User: The target is a TIGR03067 domain-containing protein from Pseudomonadota: MQARIDEELRKFQGTWVQIRCEADGVENPPDEFGDQPLTTFSGNTYVVTLPDGRVVLEGHFTIDPSREPSAVDWTDTCGTDRNRTFPAIYAFNGDQLMFVAADEGRERPKVFRSGRGETLRVHRRISPADAAR
The starting binder is a nanobody: QVQLVESGGGLVQAGDSLRLSCAASGRTSGIYRMGWFRQAPGKERERVASIFLNTDVIDYADSVKGRFTISRDNAKRTLYLQMNTLKPEDTAVYYCAAELRNYYTYWGQGTQVTVSS

Predicted structure:
Amino acid sequence: MQARIDEELRKFQGTWVQIRCEADGVENPPDEFGDQPLTTFSGNTYVVTLPDGRVVLEGHFTIDPSREPSAVDWTDTCGTDRNRTFPAIYAFNGDQLMFVAADEGRERPKVFRSGRGETLRVHRRISPADAAR
Amino acid sequence: QVQLVESGGGLVQAGDSLRLSCAASGRTSGIYRMGWFRQAPGKERERVASIFLNTDVIDYADSVKGRFTISRDNAKRTLYLQMNTLKPEDTAVYYCAAELRNYYTYWGQGTQVTVSS
Repeated sequence: MQARIDEELRKFQGTWVQIRCEADGVENPPDEFGDQPLTTFSGNTYVVTLPDGRVVLEGHFTIDPSREPSAVDWTDTCGTDRNRTFPAIYAFNGDQLMFVAADEGRERPKVFRSGRGETLRVHRRISPADAAR
Repeated sequence: QVQLVESGGGLVQAGDSLRLSCAASGRTSGIYRMGWFRQAPGKERERVASIFLNTDVIDYADSVKGRFTISRDNAKRTLYLQMNTLKPEDTAVYYCAAELRNYYTYWGQGTQVTVSS
């Protein structure tokens, strides 16, 4: 189990940009705040940064690749909302990572579509050179 | 679902101050960023100020820097906008907004701020 988890974690590592989202069944809702943050995975931690490098979210995640779909839990580790966990599922497809996360306290999603209280995101891996631009 | 209720708007004269409040309730876990937007008649809605709840990173529109201050009270789940040295061009409906980490944005109903010269 741990060796399988470690192998799967290697697939997450690096920096990713969101290329598609769907929330409450609405595909690509407007980006009202106008930023395009980057997500970086390091080990079992995630950090979200603005293009100017400021950190806006930090957390850790745990995975269970033995589930169908594969499961991930997102937990914030800073701020006043720290220790809140969001159950999710994930899948890799080439250089893309898709996940559907439910709000805290909801059941883990079962399909790669967003229902009420759920969000689908698709991320694409970016190179270190592109992340620095 | 997140419910956002703004208060504190009104009619004031140029140079006056107002403090807007936004009470958040319901599905407040997972809120990633909150902010204030405004929309004047015939104009597009614009971001006035925002704050990331995890790290407290704050941004302001250039037109309000030094005059407006965003803050929050986590115990009351309330966001504030202190508006000082108000100008007629600040006249607008002000909306509280909350963004979940999925970039889905919930909106309040808005509160009118009118600044007469």
How does it sit?

Advisor: Structures and outcomes here are all computed predictions, with no assay behind them. Numbering is sequential along each chain, rather than by an antibody scheme.

The binder's Arg33, Phe37, Ser50, Ala97 and Glu99 surround target Phe33, in an acidic loop that includes Asp31, Glu32 and Asp35. CDR2 lies across target Leu50, Arg54, Val56 and Leu57. From CDR3, Arg101 forms a salt bridge with target Asp76 and a hydrogen bond with target Tyr46.

User: The binder's Ser50 rests against target Phe33. Does arginine in place of Ser50 improve recognition?

Advisor: Yes, predicted recognition improves, and this mutant becomes the working design. Arg50 keeps the contact and adds a salt bridge to target Asp35. Reaching that acid probably outweighs the cost of sitting near target Arg54, a like charge.

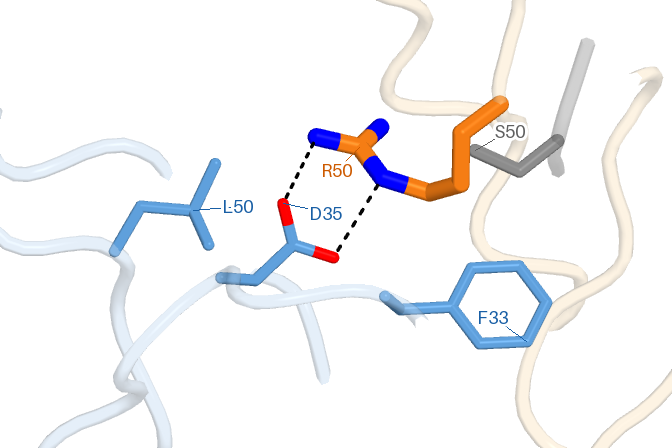
Arginine in place of Ser50 near target Phe33, Asp35 and Leu50, with the old side chain gray, the new one orange and target residues blue. Dashes in these pictures mark polar contacts in a single prediction; the description keeps to bonds found in a majority of the models.

User: Val57 in CDR2 touches target Arg54 and Val56. What does methionine in place of Val57 do to binding?

Advisor: Predicted binding becomes much weaker, so valine stays. Met57 loses target Val56, the pose shifts, and two salt bridges to the acidic loop disappear. A short, branched side chain seems to fit here better than a long, flexible one.

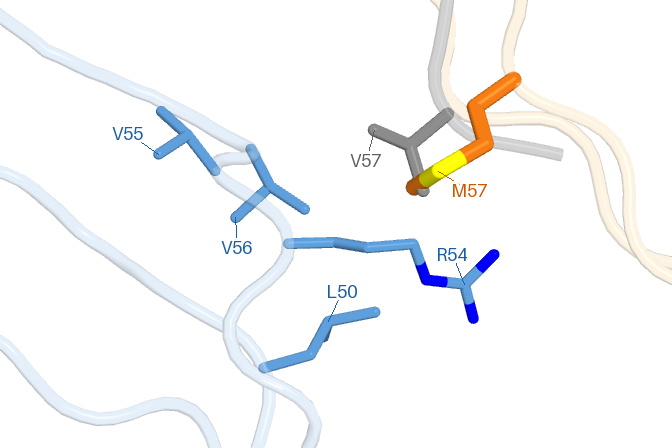
Methionine in place of Val57, with target Arg54, Val55 and Val56.

User: I only have budget for improvements. Asn54 touches target Leu57, Cys78 and Gly79, while Tyr103 grazes target Ala23 and Thr119. Does alanine in place of Asn54, with glycine in place of Tyr103, qualify?

Advisor: It qualifies; predicted binding goes up, and both swaps join Arg50 in the working design. Ala54 retains target Leu57 and a backbone hydrogen bond to target Gly79, and the Gly103 backbone bonds to target Thr119. Shedding bulk may let the loops settle closer, though neither swap can be credited alone.

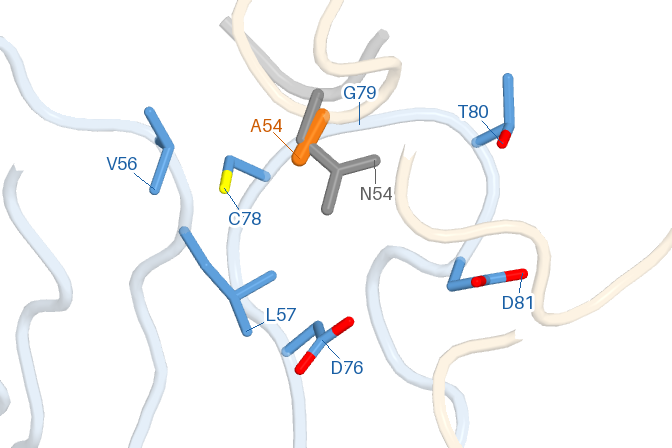
Alanine in place of Asn54, with target Leu57, Cys78 and Gly79.

User: Phe52 lies against target Leu50 and Val56, and Tyr106 brushes target Asp24. Is recognition better with leucine in place of Phe52 and isoleucine in place of Tyr106?

Advisor: No, predicted recognition is far worse, and both are dropped. No reliable pose emerges, so there are no new contacts to read. I suspect the loss of the Phe52 ring from its hydrophobic patch, but the other swap could contribute.

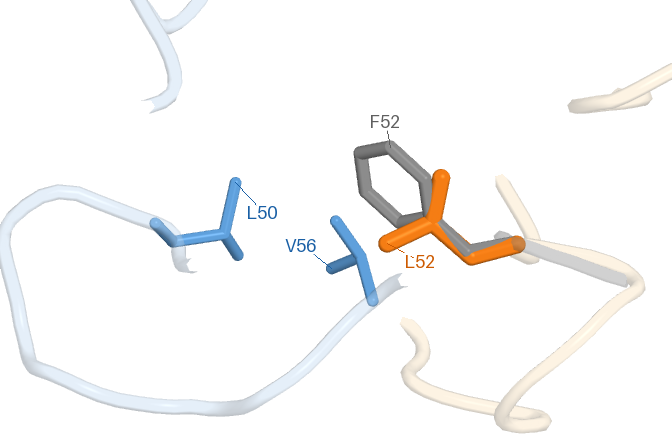
Leucine in place of Phe52, laid onto the earlier pose, with target Leu50 and Val56.

User: The binder's Arg33 pairs with target Asp31, touches target Phe33 and bonds to the target's Gly34 backbone. Ala54 meets target Leu57 and Gly79. What follows from phenylalanine in place of Arg33 and methionine in place of Ala54?

Advisor: Binding is predicted to weaken sharply, so neither is kept. The pose shifts, and the new phenylalanine only skims target Asp31, although Met54 additionally reaches target Asp81. Losing a charge suited to the acidic loop is a plausible cause, as is the added bulk at 54.

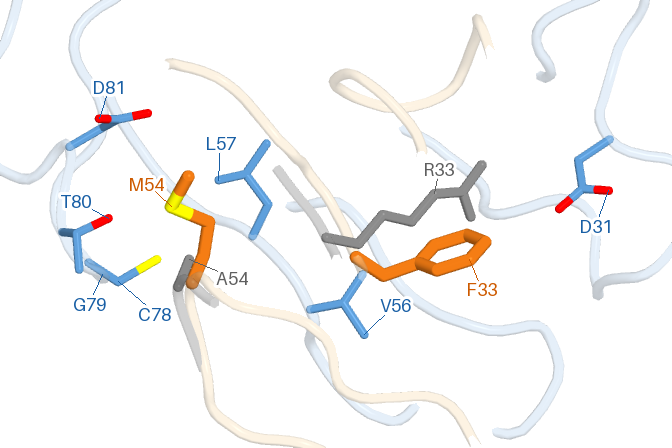
Phenylalanine in place of Arg33 and methionine in place of Ala54, with target Asp31, Leu57, Gly79 and Asp81.

User: Ile31 in CDR1 makes only glancing contact with target Asp81. Does alanine in place of Ile31 earn a place in my budget?

Advisor: It doesn't; predicted binding is flat, and isoleucine stays. Alanine is just as marginal a contact, which suggests this side chain contributes little.

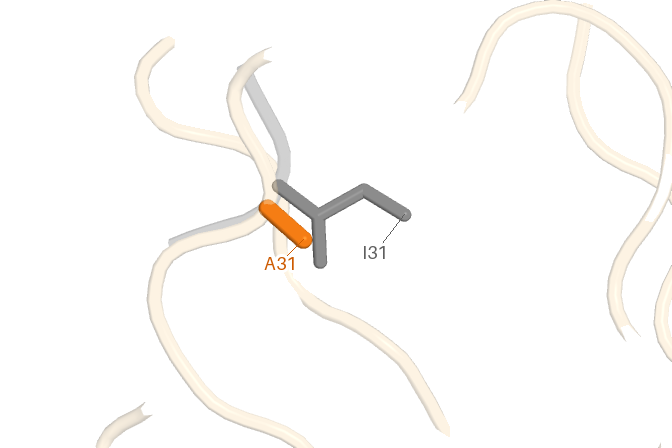
Alanine in place of Ile31, with no target residue close enough to draw.

User: Phe52 covers target Leu50 and Val56, and Ala54 adjoins target Leu57 and Gly79. Do isoleucine in place of Phe52 and serine in place of Ala54 improve recognition?

Advisor: No, predicted recognition worsens greatly, and both are set aside. The complex cannot be placed with confidence. A second aliphatic residue at 52 faring badly hints that greasiness cannot replace a broad, flat ring, though serine's part is unresolved.

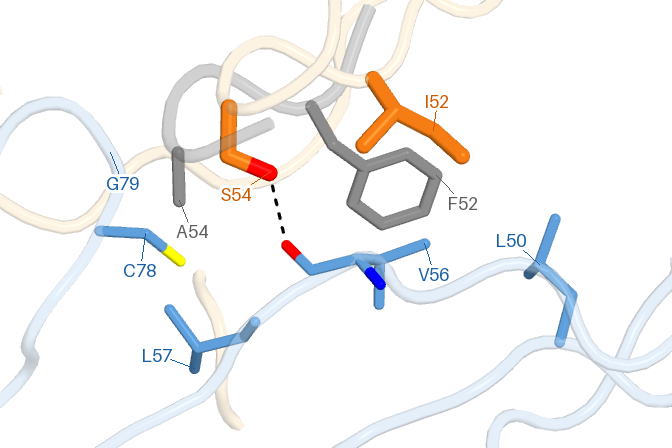
Isoleucine in place of Phe52 and serine in place of Ala54, with target Leu50, Val56, Leu57 and Gly79.

User: Ala97 sits against target Phe33. What consequence does tryptophan in place of Ala97 have?

Advisor: Predicted binding becomes far weaker, with no dependable pose, so alanine remains. Its methyl group lines the pocket for target Phe33, and tryptophan probably fills the space that ring needs.

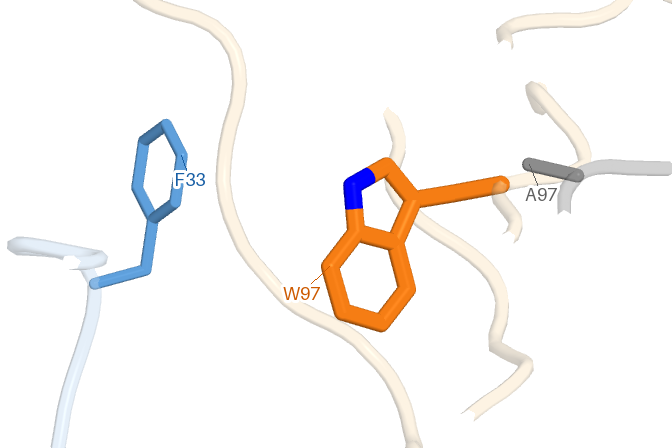
Tryptophan in place of Ala97, with target Phe33.

User: Met34 scarcely reaches target Phe33. Asn102 touches target Ala101 and Ala102, hydrogen bonding to the latter's backbone. Is tyrosine in place of Met34, with leucine in place of Asn102, worth funding?

Advisor: It isn't; predicted binding drops steeply, and neither carries forward. Tyr34 remains at the margin, while Leu102 trades the alanine contacts for a backbone bond to target Thr119. Leucine cannot reproduce the amide's hydrogen bonding, but tyrosine might also disturb the nanobody's core, where this position usually points.

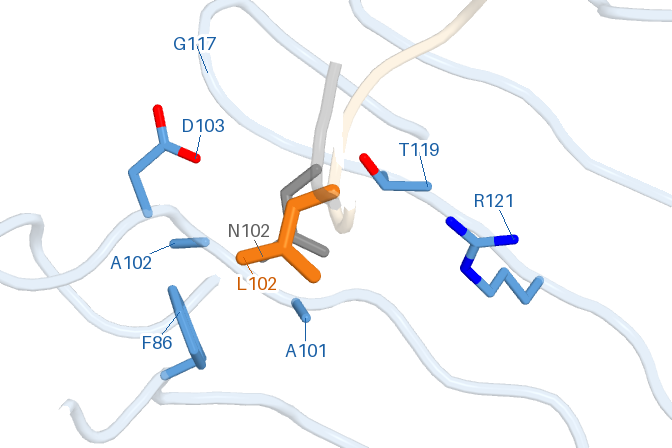
Leucine in place of Asn102, with target Ala101, Ala102 and Thr119.

User: Arg50 now touches target Phe33, bonds to its backbone and pairs with target Asp35. Does tyrosine in place of Arg50 give better recognition?

Advisor: No, predicted recognition worsens, so arginine stays. Tyr50 touches both residues and hydrogen bonds to target Asp35, but that salt bridge is gone, as are those from Arg33 to target Asp31 and Asp59 to target Arg54. A neutral hydroxyl seems a poorer partner for this loop than a positive charge.

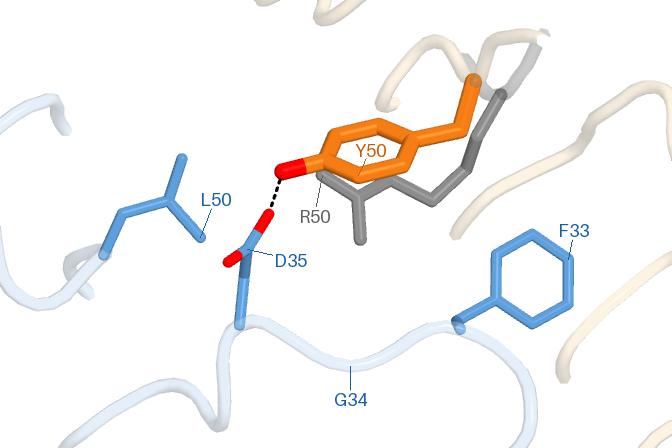
Tyrosine in place of Arg50, with target Phe33, Gly34 and Asp35.

User: Beside Phe52 and its contacts with target Leu50 and Val56, Thr55 touches target Val55 and Val56 and bonds to the former's backbone. How is binding affected by glycine in place of Phe52 and asparagine in place of Thr55?

Advisor: Predicted binding becomes much weaker, without a trustworthy pose, and both are discarded. Glycine leaves nothing to cover the hydrophobic patch. All three mutants lacking Phe52 fare this way, which implicates the ring, although each carries a second swap.

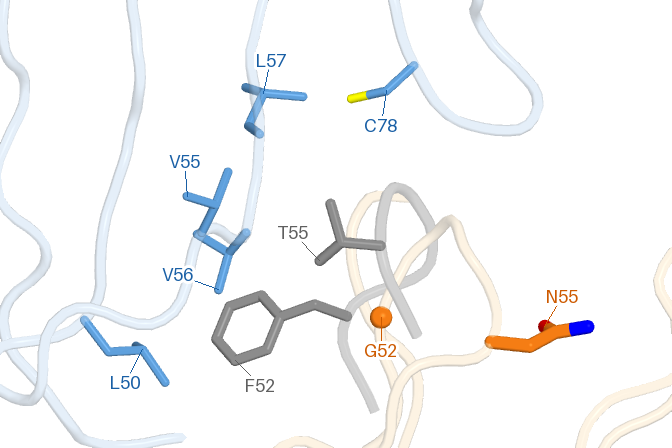
Glycine in place of Phe52 and asparagine in place of Thr55, laid onto the earlier pose, with target Leu50, Val55 and Val56.

User: Arg50 holds target Phe33 and Asp35, and the Gly103 backbone bonds to target Thr119. Do serine in place of Arg50 and tyrosine in place of Gly103, both starting residues, qualify for my budget?

Advisor: They don't; predicted binding falls a long way, and the working design stands. Ser50 keeps only its contact with target Phe33. Tyr103 lies against target Gln18 and Pro37, and Arg101 loses its hydrogen bonds to target Tyr46 and Arg121. Ala54 is still present, so it apparently cannot sustain the gains alone.

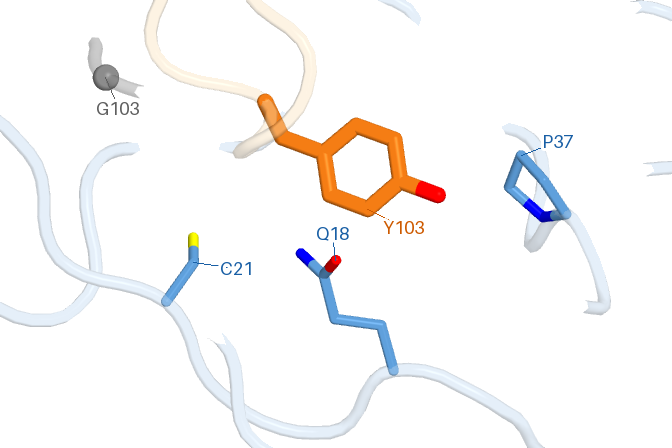
Tyrosine in place of Gly103, with the old binder laid onto the new pose, near target Gln18, Cys21 and Pro37.

User: The binder's Arg33 engages target Asp31, Phe33 and Gly34. Does isoleucine in place of Arg33 improve recognition?

Advisor: No, predicted recognition worsens, and arginine is retained. Ile33 still touches target Phe33 but makes neither the salt bridge nor the hydrogen bond. This single swap suggests that arginine's polar tip matters, consistent with the earlier phenylalanine mutant.

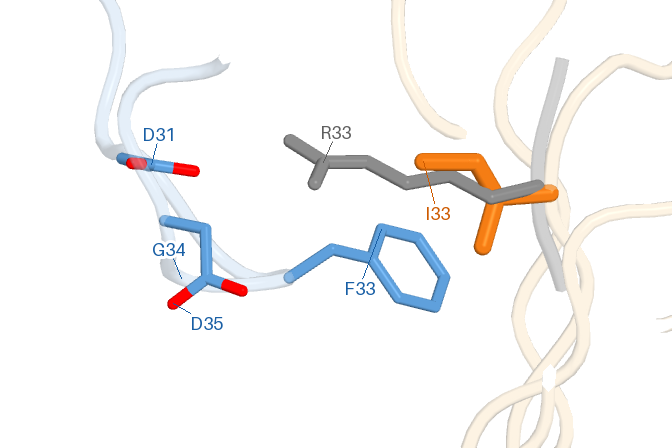
Isoleucine in place of Arg33, with target Asp31, Phe33, Gly34 and Asp35.

User: Ser29 just brushes target Asp81 and Arg84, while Arg50 grips target Phe33 and Asp35. What happens with alanine in place of Ser29 and tyrosine in place of Arg50?

Advisor: Predicted binding becomes weaker, so neither is adopted. Ala29 stays peripheral, and Tyr50 again offers target Asp35 a hydrogen bond instead of a salt bridge. Tyrosine alone gives a similar decline, so it probably accounts for this one.

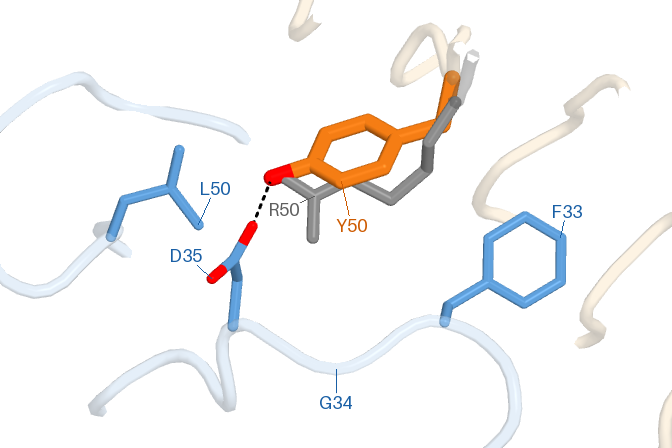
Tyrosine in place of Arg50, with target Phe33, Asp35 and Leu50.

User: Ile31 lies at the fringe of target Asp81. Does arginine in place of Ile31 merit the expense?

Advisor: It doesn't; predicted binding is about the same, and the swap is left out. Despite their opposite charges, Arg31 forms no salt bridge with target Asp81. As with alanine, the position appears too peripheral to matter.

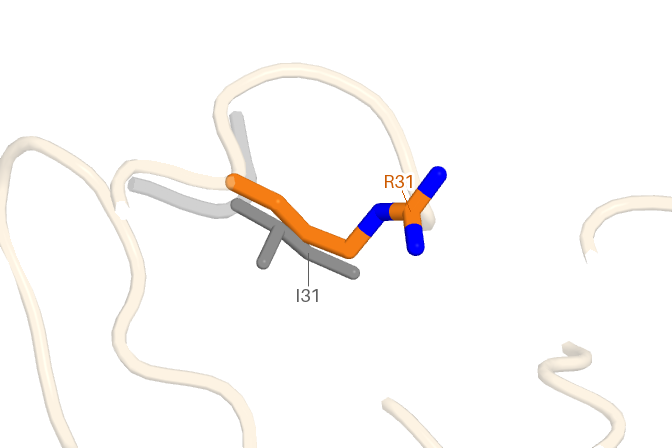
Arginine in place of Ile31, with no target residue near enough to draw.

User: Ser29 is only lightly in touch with target Asp81 and Arg84. Is recognition improved by leucine in place of Ser29?

Advisor: No; predicted recognition is essentially unaffected, so serine stays. Leu29 does settle against target Arg84, but an extra contact at the rim presumably buries too little to help.

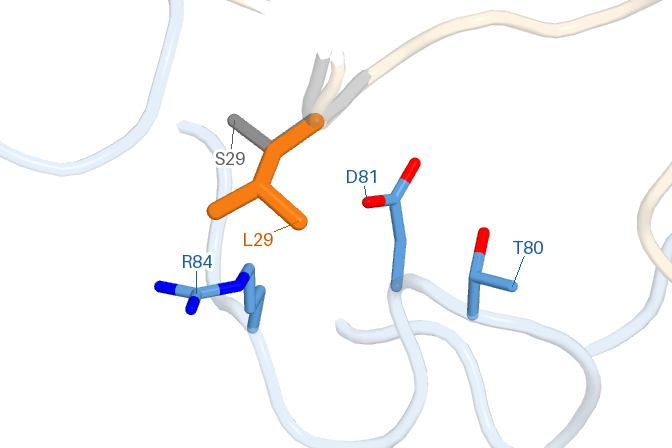
Leucine in place of Ser29, with target Thr80, Asp81 and Arg84.

User: Glu99 touches target Phe33 and sits near target Asp31, a like charge. Gly103 bonds through its backbone to target Thr119. What do glutamine in place of Glu99 and arginine in place of Gly103 do to binding?

Advisor: Predicted binding becomes weaker, and neither is kept. Gln99 preserves the ring contact and removes the like-charge pairing, but Arg103 loses the backbone bond and only grazes target Cys21, Pro29 and Asp31. Bulk at 103 may be the problem, as with tyrosine, though glutamine's own effect is unknown.

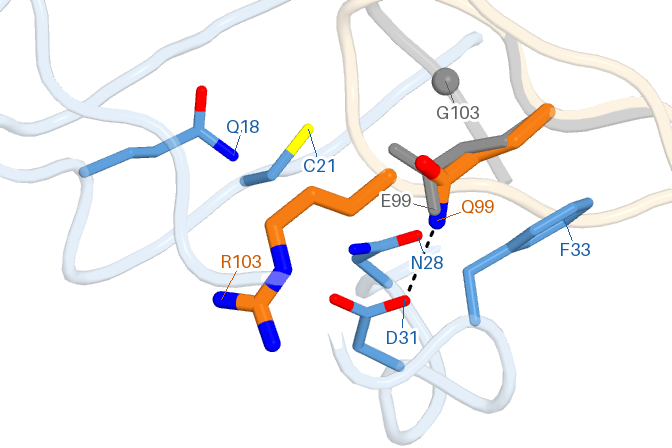
Glutamine in place of Glu99 and arginine in place of Gly103, with the old binder laid onto the new pose, near target Cys21, Asp31 and Phe33.

User: Which design is best overall, and what does this target want?

Advisor: The best carries arginine in place of Ser50, alanine in place of Asn54 and glycine in place of Tyr103. It is predicted to bind far better than the start, with a confidently modelled interface.

Its sequence is: QVQLVESGGGLVQAGDSLRLSCAASGRTSGIYRMGWFRQAPGKERERVARIFLATDVIDYADSVKGRFTISRDNAKRTLYLQMNTLKPEDTAVYYCAAELRNGYTYWGQGTQVTVSS

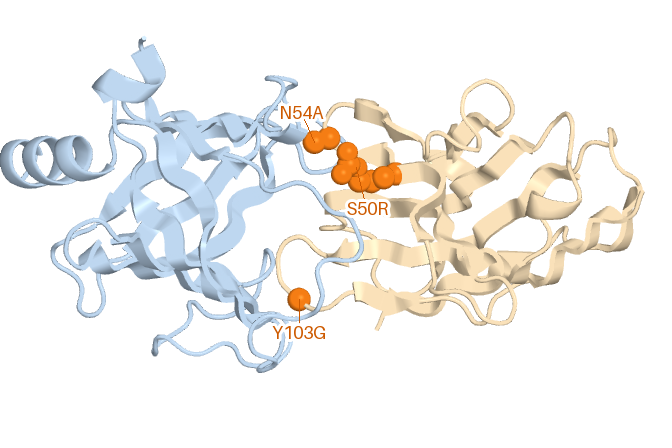
The final complex, with the target pale blue, the binder pale orange and side chains that differ from the start as orange spheres.

The predictions favor arginines at binder positions 33 and 50, flanking target Phe33 and pairing with target Asp31 and Asp35, with a small Ala97 leaving room for the ring. Over target Leu50 and Val56, they favor aromatic Phe52 and compact Val57. Small residues at 54 and 103, both making backbone hydrogen bonds, and polar Asn102 are also preferred, though the evidence comes from paired swaps. Arg101 bridges to target Asp76 in the best design but is never varied.

The predictions argue against neutralizing Arg33 or Arg50, removing the Phe52 ring, lengthening Val57 or crowding position 97. The swaps tried at rim positions 29 and 31 bring no predicted gain.